Scientist: A lone phenylalanine is the only aromatic residue in this site, a stretch of strands and loops on a DapH/DapD/GlmU-related protein from Actinomycetes.

The target is: MNFDALFLDTNTVTLGDSVQVGSRVQFVTPIHPIDDVEMRAAGWERSAPIVVGDNVWIAAGVTVCAGVTIGENSVIGSGSVVTRDIPANVLAVGTPCRPVRVLHQPEEPGNPTLGA

The starting minibinder is: SSAMILRVSRKLFERFRAADPNFDELTSDDGVAYEDEDGWFNIRLDPDDPRNAALSRIIAGVLSGLSVSPDDRSRDPSLSASADSLTISYSRSQ

How do they meet?

Colleague: Every structure and outcome here is computed, not measured. The binder's first strand forms backbone hydrogen bonds with the target's N11, V13 and L15. Its fifth strand and the preceding loop do likewise with the target's R24, V25, F27 and T29, and its third helix lies between those stretches. Each mutant is compared with the working design, the best so far.

Scientist: The binder's M4 touches target N11 and T29, R7 lies against target T12 and T14, and L12 grazes target L15 through D17. How does M4L+R7T+L12F change binding?

Colleague: It erodes predicted binding. L4 moves to target V13, and F12 rests on target L15 and G16. T7 keeps its backbone bonds but loses target T12. Any of these swaps could be responsible.

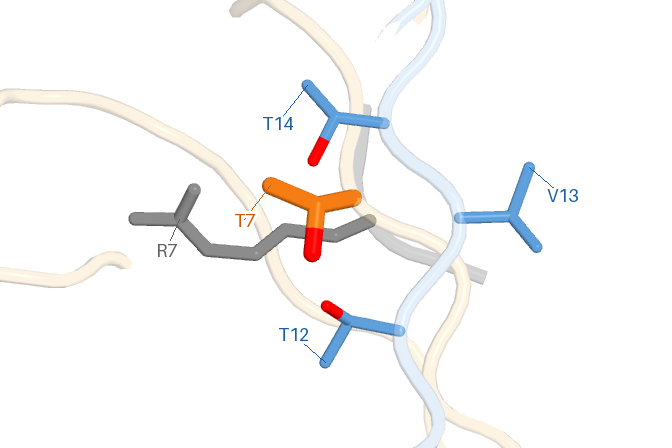
R7T beside target T12, V13 and T14, with the old side chain gray, the new one orange and target residues blue. These views use one predicted model apiece and draw its polar contacts as dashes; some don't hold up in repeat predictions, and the text doesn't count them.

Scientist: The binder's K11 rests on target D17, with L12 nearby, and A83's backbone bonds to target N11. Suppose K11Y+L12V+A83L were introduced?

Colleague: Binding would probably weaken. The binder shifts, Y11 and V12 only brush the target, and L83 lets go. Losing a positive charge beside the acidic target D17 may contribute.

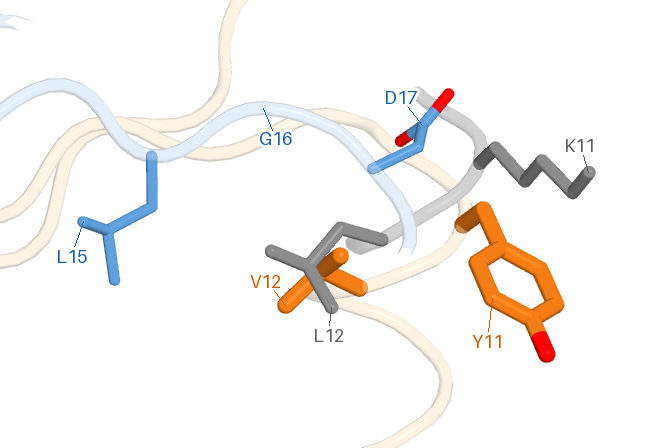
L12V and K11Y with target L15, G16 and D17.

Scientist: The binder's I5 bonds to the backbone of target N11 and V13. L63, in the third helix, covers target L15 and V21, and L86 covers target V13 and F27. Is binding better with I5M+L63Y+L86R?

Colleague: No, it's predicted to be far worse. M5 keeps its bonds, but the binder moves. Y63 loses the backbone bond leucine makes with target V21, and R86 merely skims target V25. A bulky ring and a charge plausibly suit this greasy surface poorly.

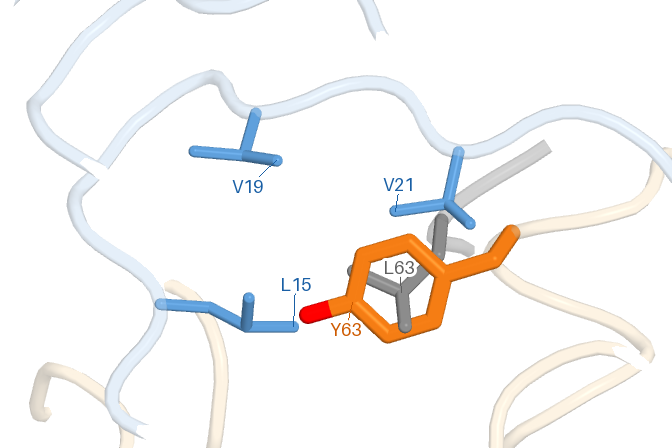
L63Y with target L15, V19 and V21.

Scientist: Besides M4 and I5 on the first strand, the binder has S85 against target V28. Is binding preserved in M4L+I5T+S85E?

Colleague: Yes, essentially preserved in the model. L4 touches target N11 and V13, E85 still meets target V28, and T5 keeps its backbone bonds, which presumably need no particular side chain.

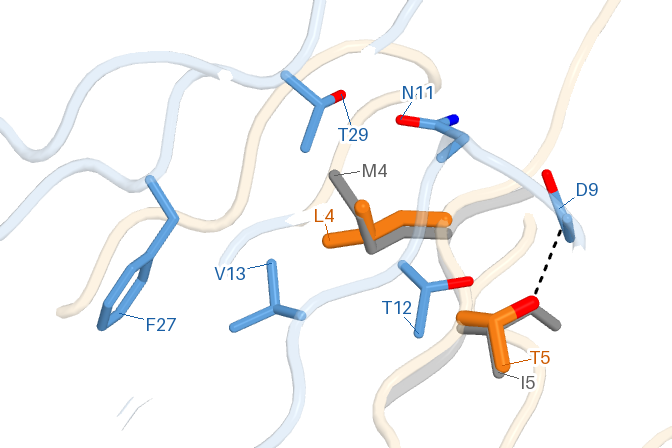
M4L and I5T with target D9, N11, T12, V13, F27 and T29.

Scientist: The binder's V8 only grazes target L15, next to R7 on target T14, while L63 covers target L15 and V21. What does R7E+V8R+L63F do?

Colleague: It severely erodes predicted binding. No reliable placement emerges, so there are no new contacts to read. Crowding by another ring at 63 is one guess, but the charge changes could matter too.

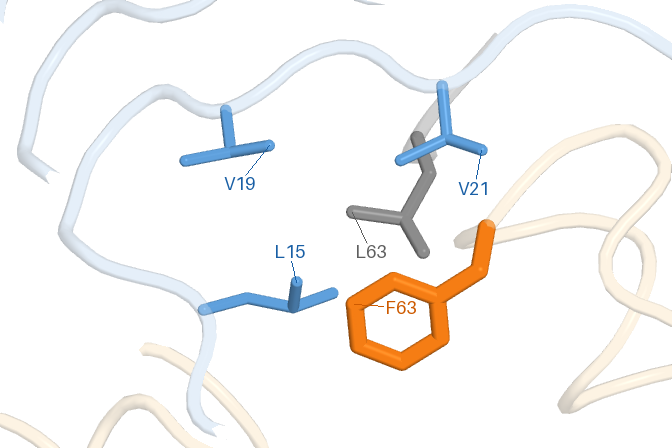
L63F with target L15, V19 and V21.

Scientist: The binder's S9 hydrogen-bonds to target D17, R7 spans target T12 and T14, and S89 makes no lasting contact. What would happen with R7E+S9N+S89G?

Colleague: Binding would likely weaken. E7 gains a hydrogen bond to target T14 but leaves T12, N9 touches target D17 without bonding, and G89 skims target S23 and R24. The lost bond or the added negative charge near an acidic loop may be the cost.

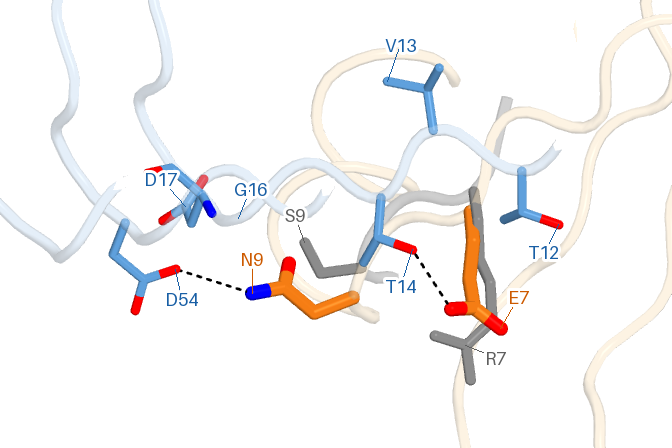
R7E and S9N with target T12, V13, T14, G16, D17 and D54.

Scientist: The binder's D84 bonds to target T29's backbone and touches target P30, close to the like-charged target E45. Y90 rests on target S23, and G65 is free. Does G65Y+D84M+Y90N bind better?

Colleague: No, the prediction is about the same, so the working design stays. Y65 remains free, but M84 now meets target S23 and N90 approaches target T29 and P30. That exchange suggests the fifth strand can lie the other way round.

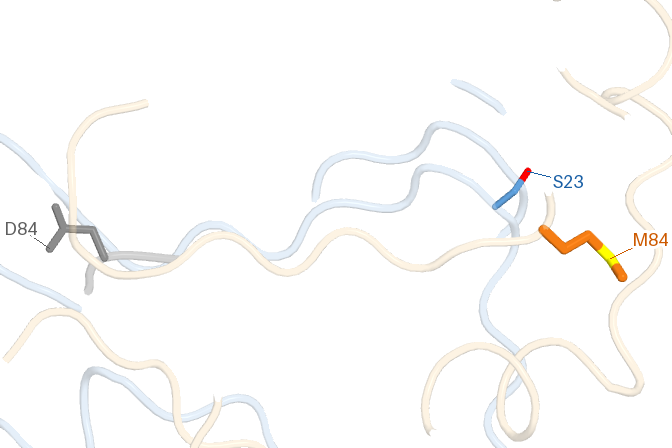
D84M with target S23, the old binder overlaid on the new pose.

Scientist: The binder's I88 shares target V21 with L63 and bonds to the backbone of target R24 and V25, while L86 covers target F27. Is binding preserved in L63S+L86V+I88Y?

Colleague: No, it's predicted to drop sharply. S63 hardly reaches the target, V86 moves to target V21, and Y88 moves to target F27. Serine is probably too small and polar to replace leucine, though the whole hydrophobic cluster changes at once.

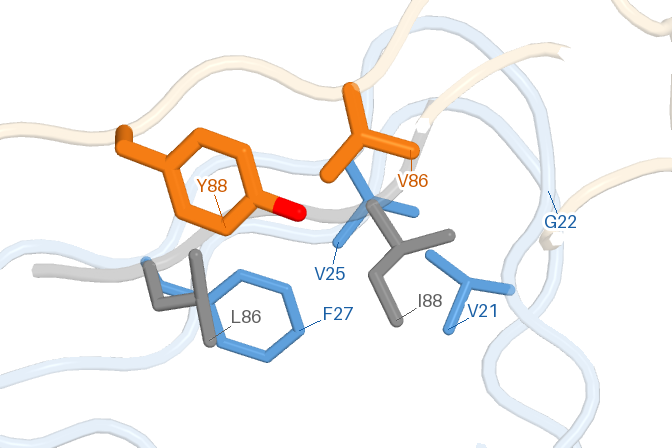
I88Y and L86V with target V21, G22, V25 and F27, the old binder overlaid on the new pose.

Scientist: The binder's loop residue L66 leans on target Q20, beside the V21 that L63 and I88 cover. How does L63R+L66F+I88H affect binding?

Colleague: It greatly erodes modelled binding. The binder shifts, R63 and H88 lose steady contact, and F66 just brushes target Q20. Polar side chains seem a poor cover for the target's valine.

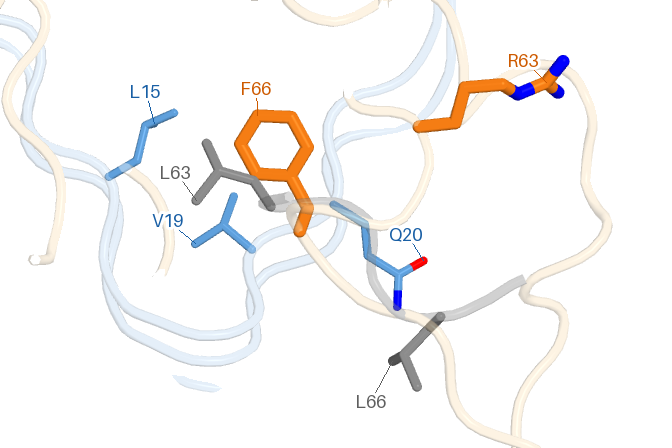
L63R and L66F with target L15, V19 and Q20, the old binder overlaid on the new pose.

Scientist: Suppose we take V8T+L63Y+S85D, changing the binder residues that graze target L15, cover L15 and V21, and touch V28?

Colleague: Binding would probably be far weaker, and the model cannot place the binder with confidence. Every mutant replacing L63 so far fares very badly. That points to a need for leucine's size and greasiness, although none changes it alone.

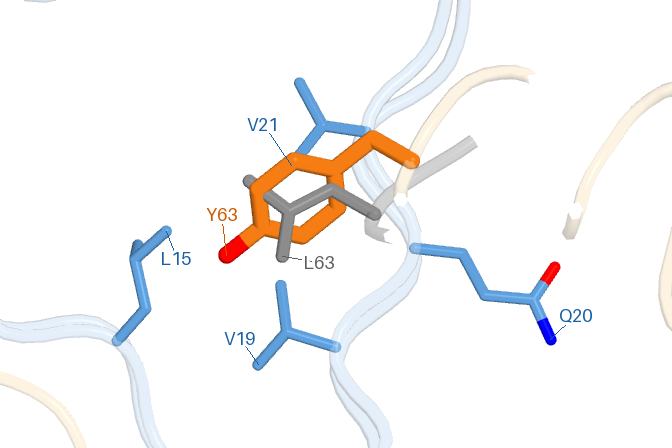
L63Y with target L15, V19, Q20 and V21.

Scientist: The binder's R7 meets target T12 and T14, D84 holds target T29, and L86 holds target V13 and F27. Is R7Y+D84E+L86H a better binder?

Colleague: No, far worse by prediction. Y7 retains arginine's contacts, but E84 detaches, H86 moves to target S23, and the binder's I88 loses its backbone bonds. The trouble appears to center on the fifth strand, perhaps because histidine is too polar for leucine's place.

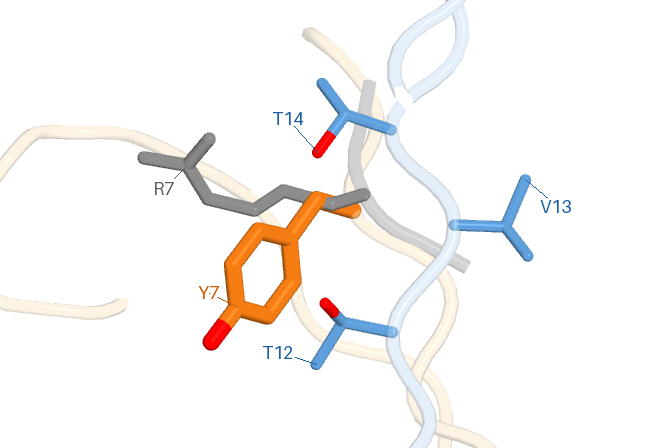
R7Y with target T12, V13 and T14.

Scientist: With the binder's R7 on those threonines, K11 on target D17 and S85 on target V28, is binding preserved in R7Y+K11R+S85A?

Colleague: No, predicted binding is reduced. Y7 and R11 keep the old contacts, while A85 only skims target F27 and V28. The contacts explain little here. Since tyrosine still reaches target T12, reach alone wouldn't account for a preference for arginine at 7.

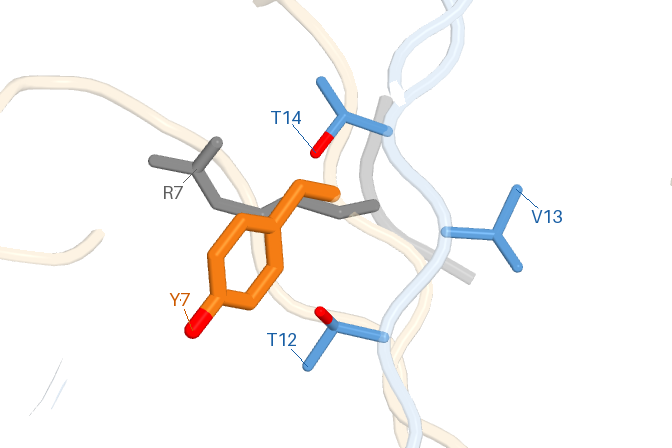
R7Y beside target T12, V13 and T14.

Scientist: What does V8Q+L66Q+L86F do? The binder's V8 grazes target L15, L66 meets target Q20, and L86 covers target V13 and F27.

Colleague: It leaves computed binding about as is. Q8 still grazes target L15, Q66 lets go, and F86 lightly touches target V25 and F27. The binder's backbone bonds from A83 and D84 vanish too, so that loop's grip seems dispensable.

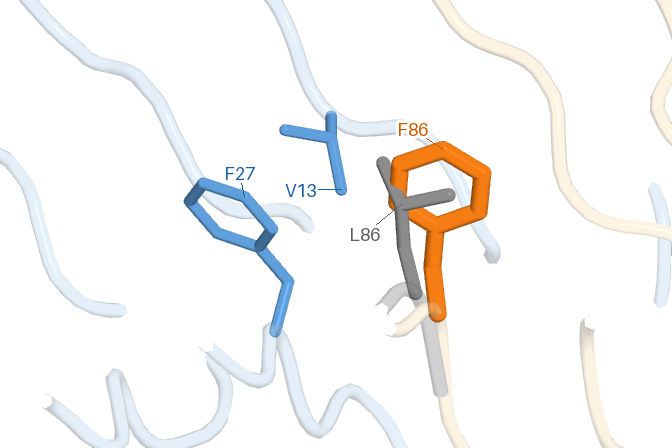
L86F with target V13 and F27.

Scientist: The binder's R75 has no steady partner, unlike L86 on target F27 and Y90 on target S23. Suppose R75K+L86M+Y90L were introduced?

Colleague: Probably little change at all. The binder shifts, M86 settles on target V21, and K75 and L90 have no lasting contact. Position 86 seems to tolerate sizeable hydrophobic side chains, even when they find different partners.

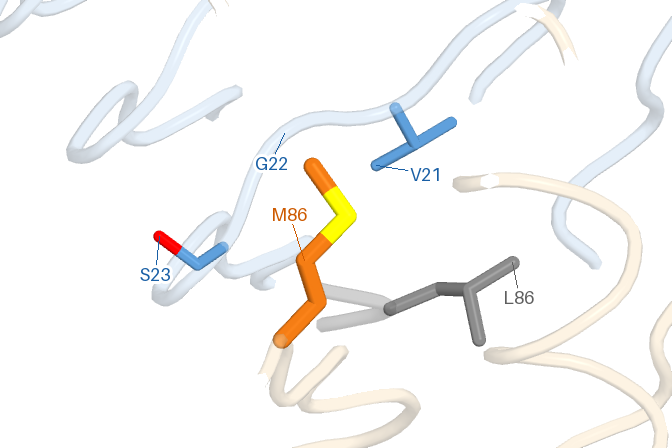
L86M with target V21, G22 and S23, the old binder overlaid on the new pose.

Scientist: Is binding better with R7S+G65I+A83H? The binder's R7 lies on target T12 and T14, G65 is free, and A83 bonds to target N11.

Colleague: No, it's expected to be worse. S7 keeps its backbone bonds but loses target T12, H83 keeps its bond, and I65 stays free. Every mutant lacking R7 so far falls behind, hinting that its charge helps with this acidic target, though other swaps always accompany it.

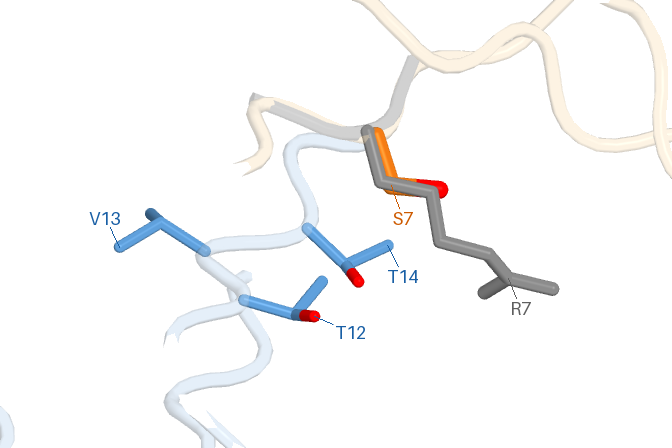
R7S with target T12, V13 and T14.

Scientist: The binder's D30 and G31 sit in a loop and G61 in the third helix, none in steady contact with the target. Is binding preserved in D30P+G31R+G61A?

Colleague: Preserved and improved, by prediction, and this becomes the working design. The new residues don't engage the target either, so contacts can't explain it. Proline may stiffen the loop, alanine may steady the helix that carries L63, and the added positive charge may help.

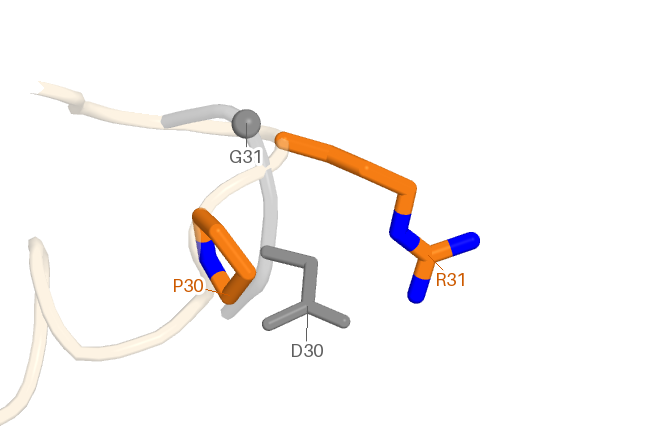
D30P and G31R, with no target residue close enough to draw.

Scientist: On that new background, how does A33V+S69D+R75V change binding? The binder's A33 and R75 are in strands and S69 in a loop, all without a steady target partner.

Colleague: It leaves predicted binding roughly unchanged. The replacements also stay off the target, which may be why they matter little. None is carried forward.

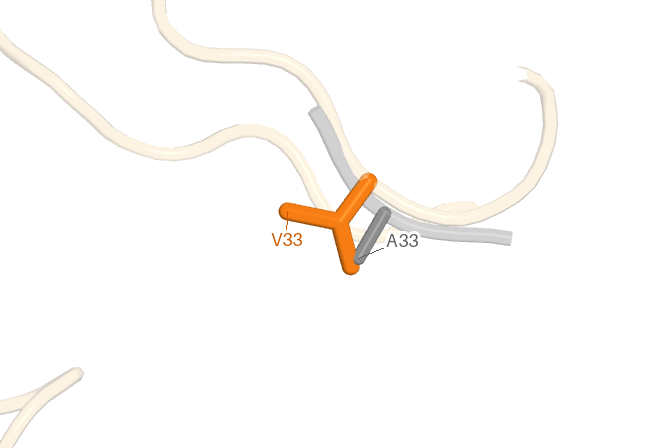
A33V, with no target residue close enough to draw.

Scientist: The binder's S69 and fourth-strand P77 make no lasting contact, while D84 holds target T29 and P30. What would S69D+P77F+D84G do?

Colleague: Binding would likely improve, and this becomes the working design. D69 and F77 stay off the target. G84 keeps the backbone pairing with target T29 and adds a hydrogen bond to it. The binder's Y90 gains a backbone bond to target S23, while A83 loses its bond to target N11. Glycine may let the loop settle, and removing proline may regularize the fourth strand, but the credit can't be divided.

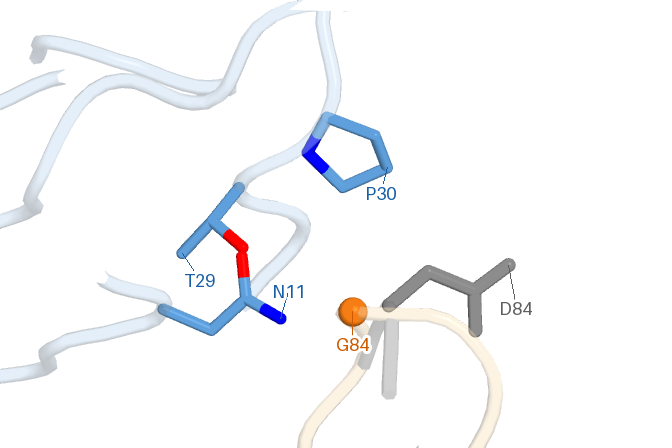
D84G with target N11, T29 and P30.

Scientist: The binder's I88 covers target V21, Y90 rests on and bonds to target S23, and S91 is free. Does I88L+Y90R+S91R bind better?

Colleague: No, it's predicted to be worse. L88 keeps its backbone bonds and touches target V21 and G22, but R90 only brushes target S23 and R91 stays free. The binder's S9 also loses a backbone bond to target L15. The looser hold on S23 may contribute, though earlier mutants tolerate losing Y90.

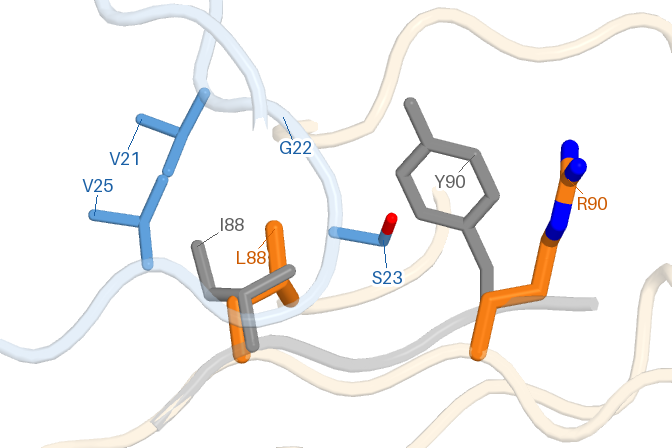
I88L and Y90R with target V21, G22, S23 and V25.

Scientist: Which design comes out best overall?

Colleague: The one combining D30P+G31R+G61A with S69D+P77F+D84G. It is predicted to bind far better than the start, with a confidently modelled interface.

Its sequence is: SSAMILRVSRKLFERFRAADPNFDELTSDPRVAYEDEDGWFNIRLDPDDPRNAALSRIIAAVLSGLSVDPDDRSRDFSLSASAGSLTISYSRSQ

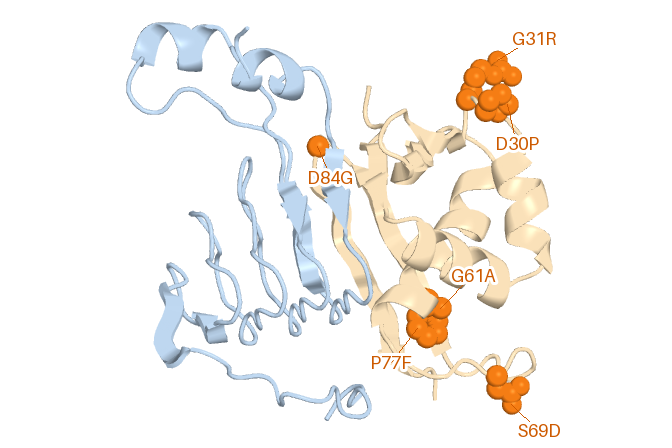
The final complex, with the target pale blue, the binder pale orange and side chains that differ from the start as orange spheres.

Scientist: So what does this target want from a binder?

Colleague: The predictions favor backbone pairing along both stretches of the site: binder I5, R7 and S9 with target N11, V13 and L15, and binder G84, L86 and I88 with target T29, F27, V25 and R24. Between them, they favor hydrophobic cover for target V13, L15, V21 and F27. That means leucine at binder position 63, isoleucine at 88, and leucine or another sizeable nonpolar residue at 86.

At the rim, they favor keeping the binder's R7 over the target's threonines, with a small hydrogen-bonding residue at 9 and a positive one at 11 beside target D17. Glycine at 84 and changes that may steady the binder's own fold belong to the improved mutants. The predictions argue against rings, charges or tiny side chains at 63, and against polar residues at 86 and 88. Since every swap comes with others, each preference remains an inference.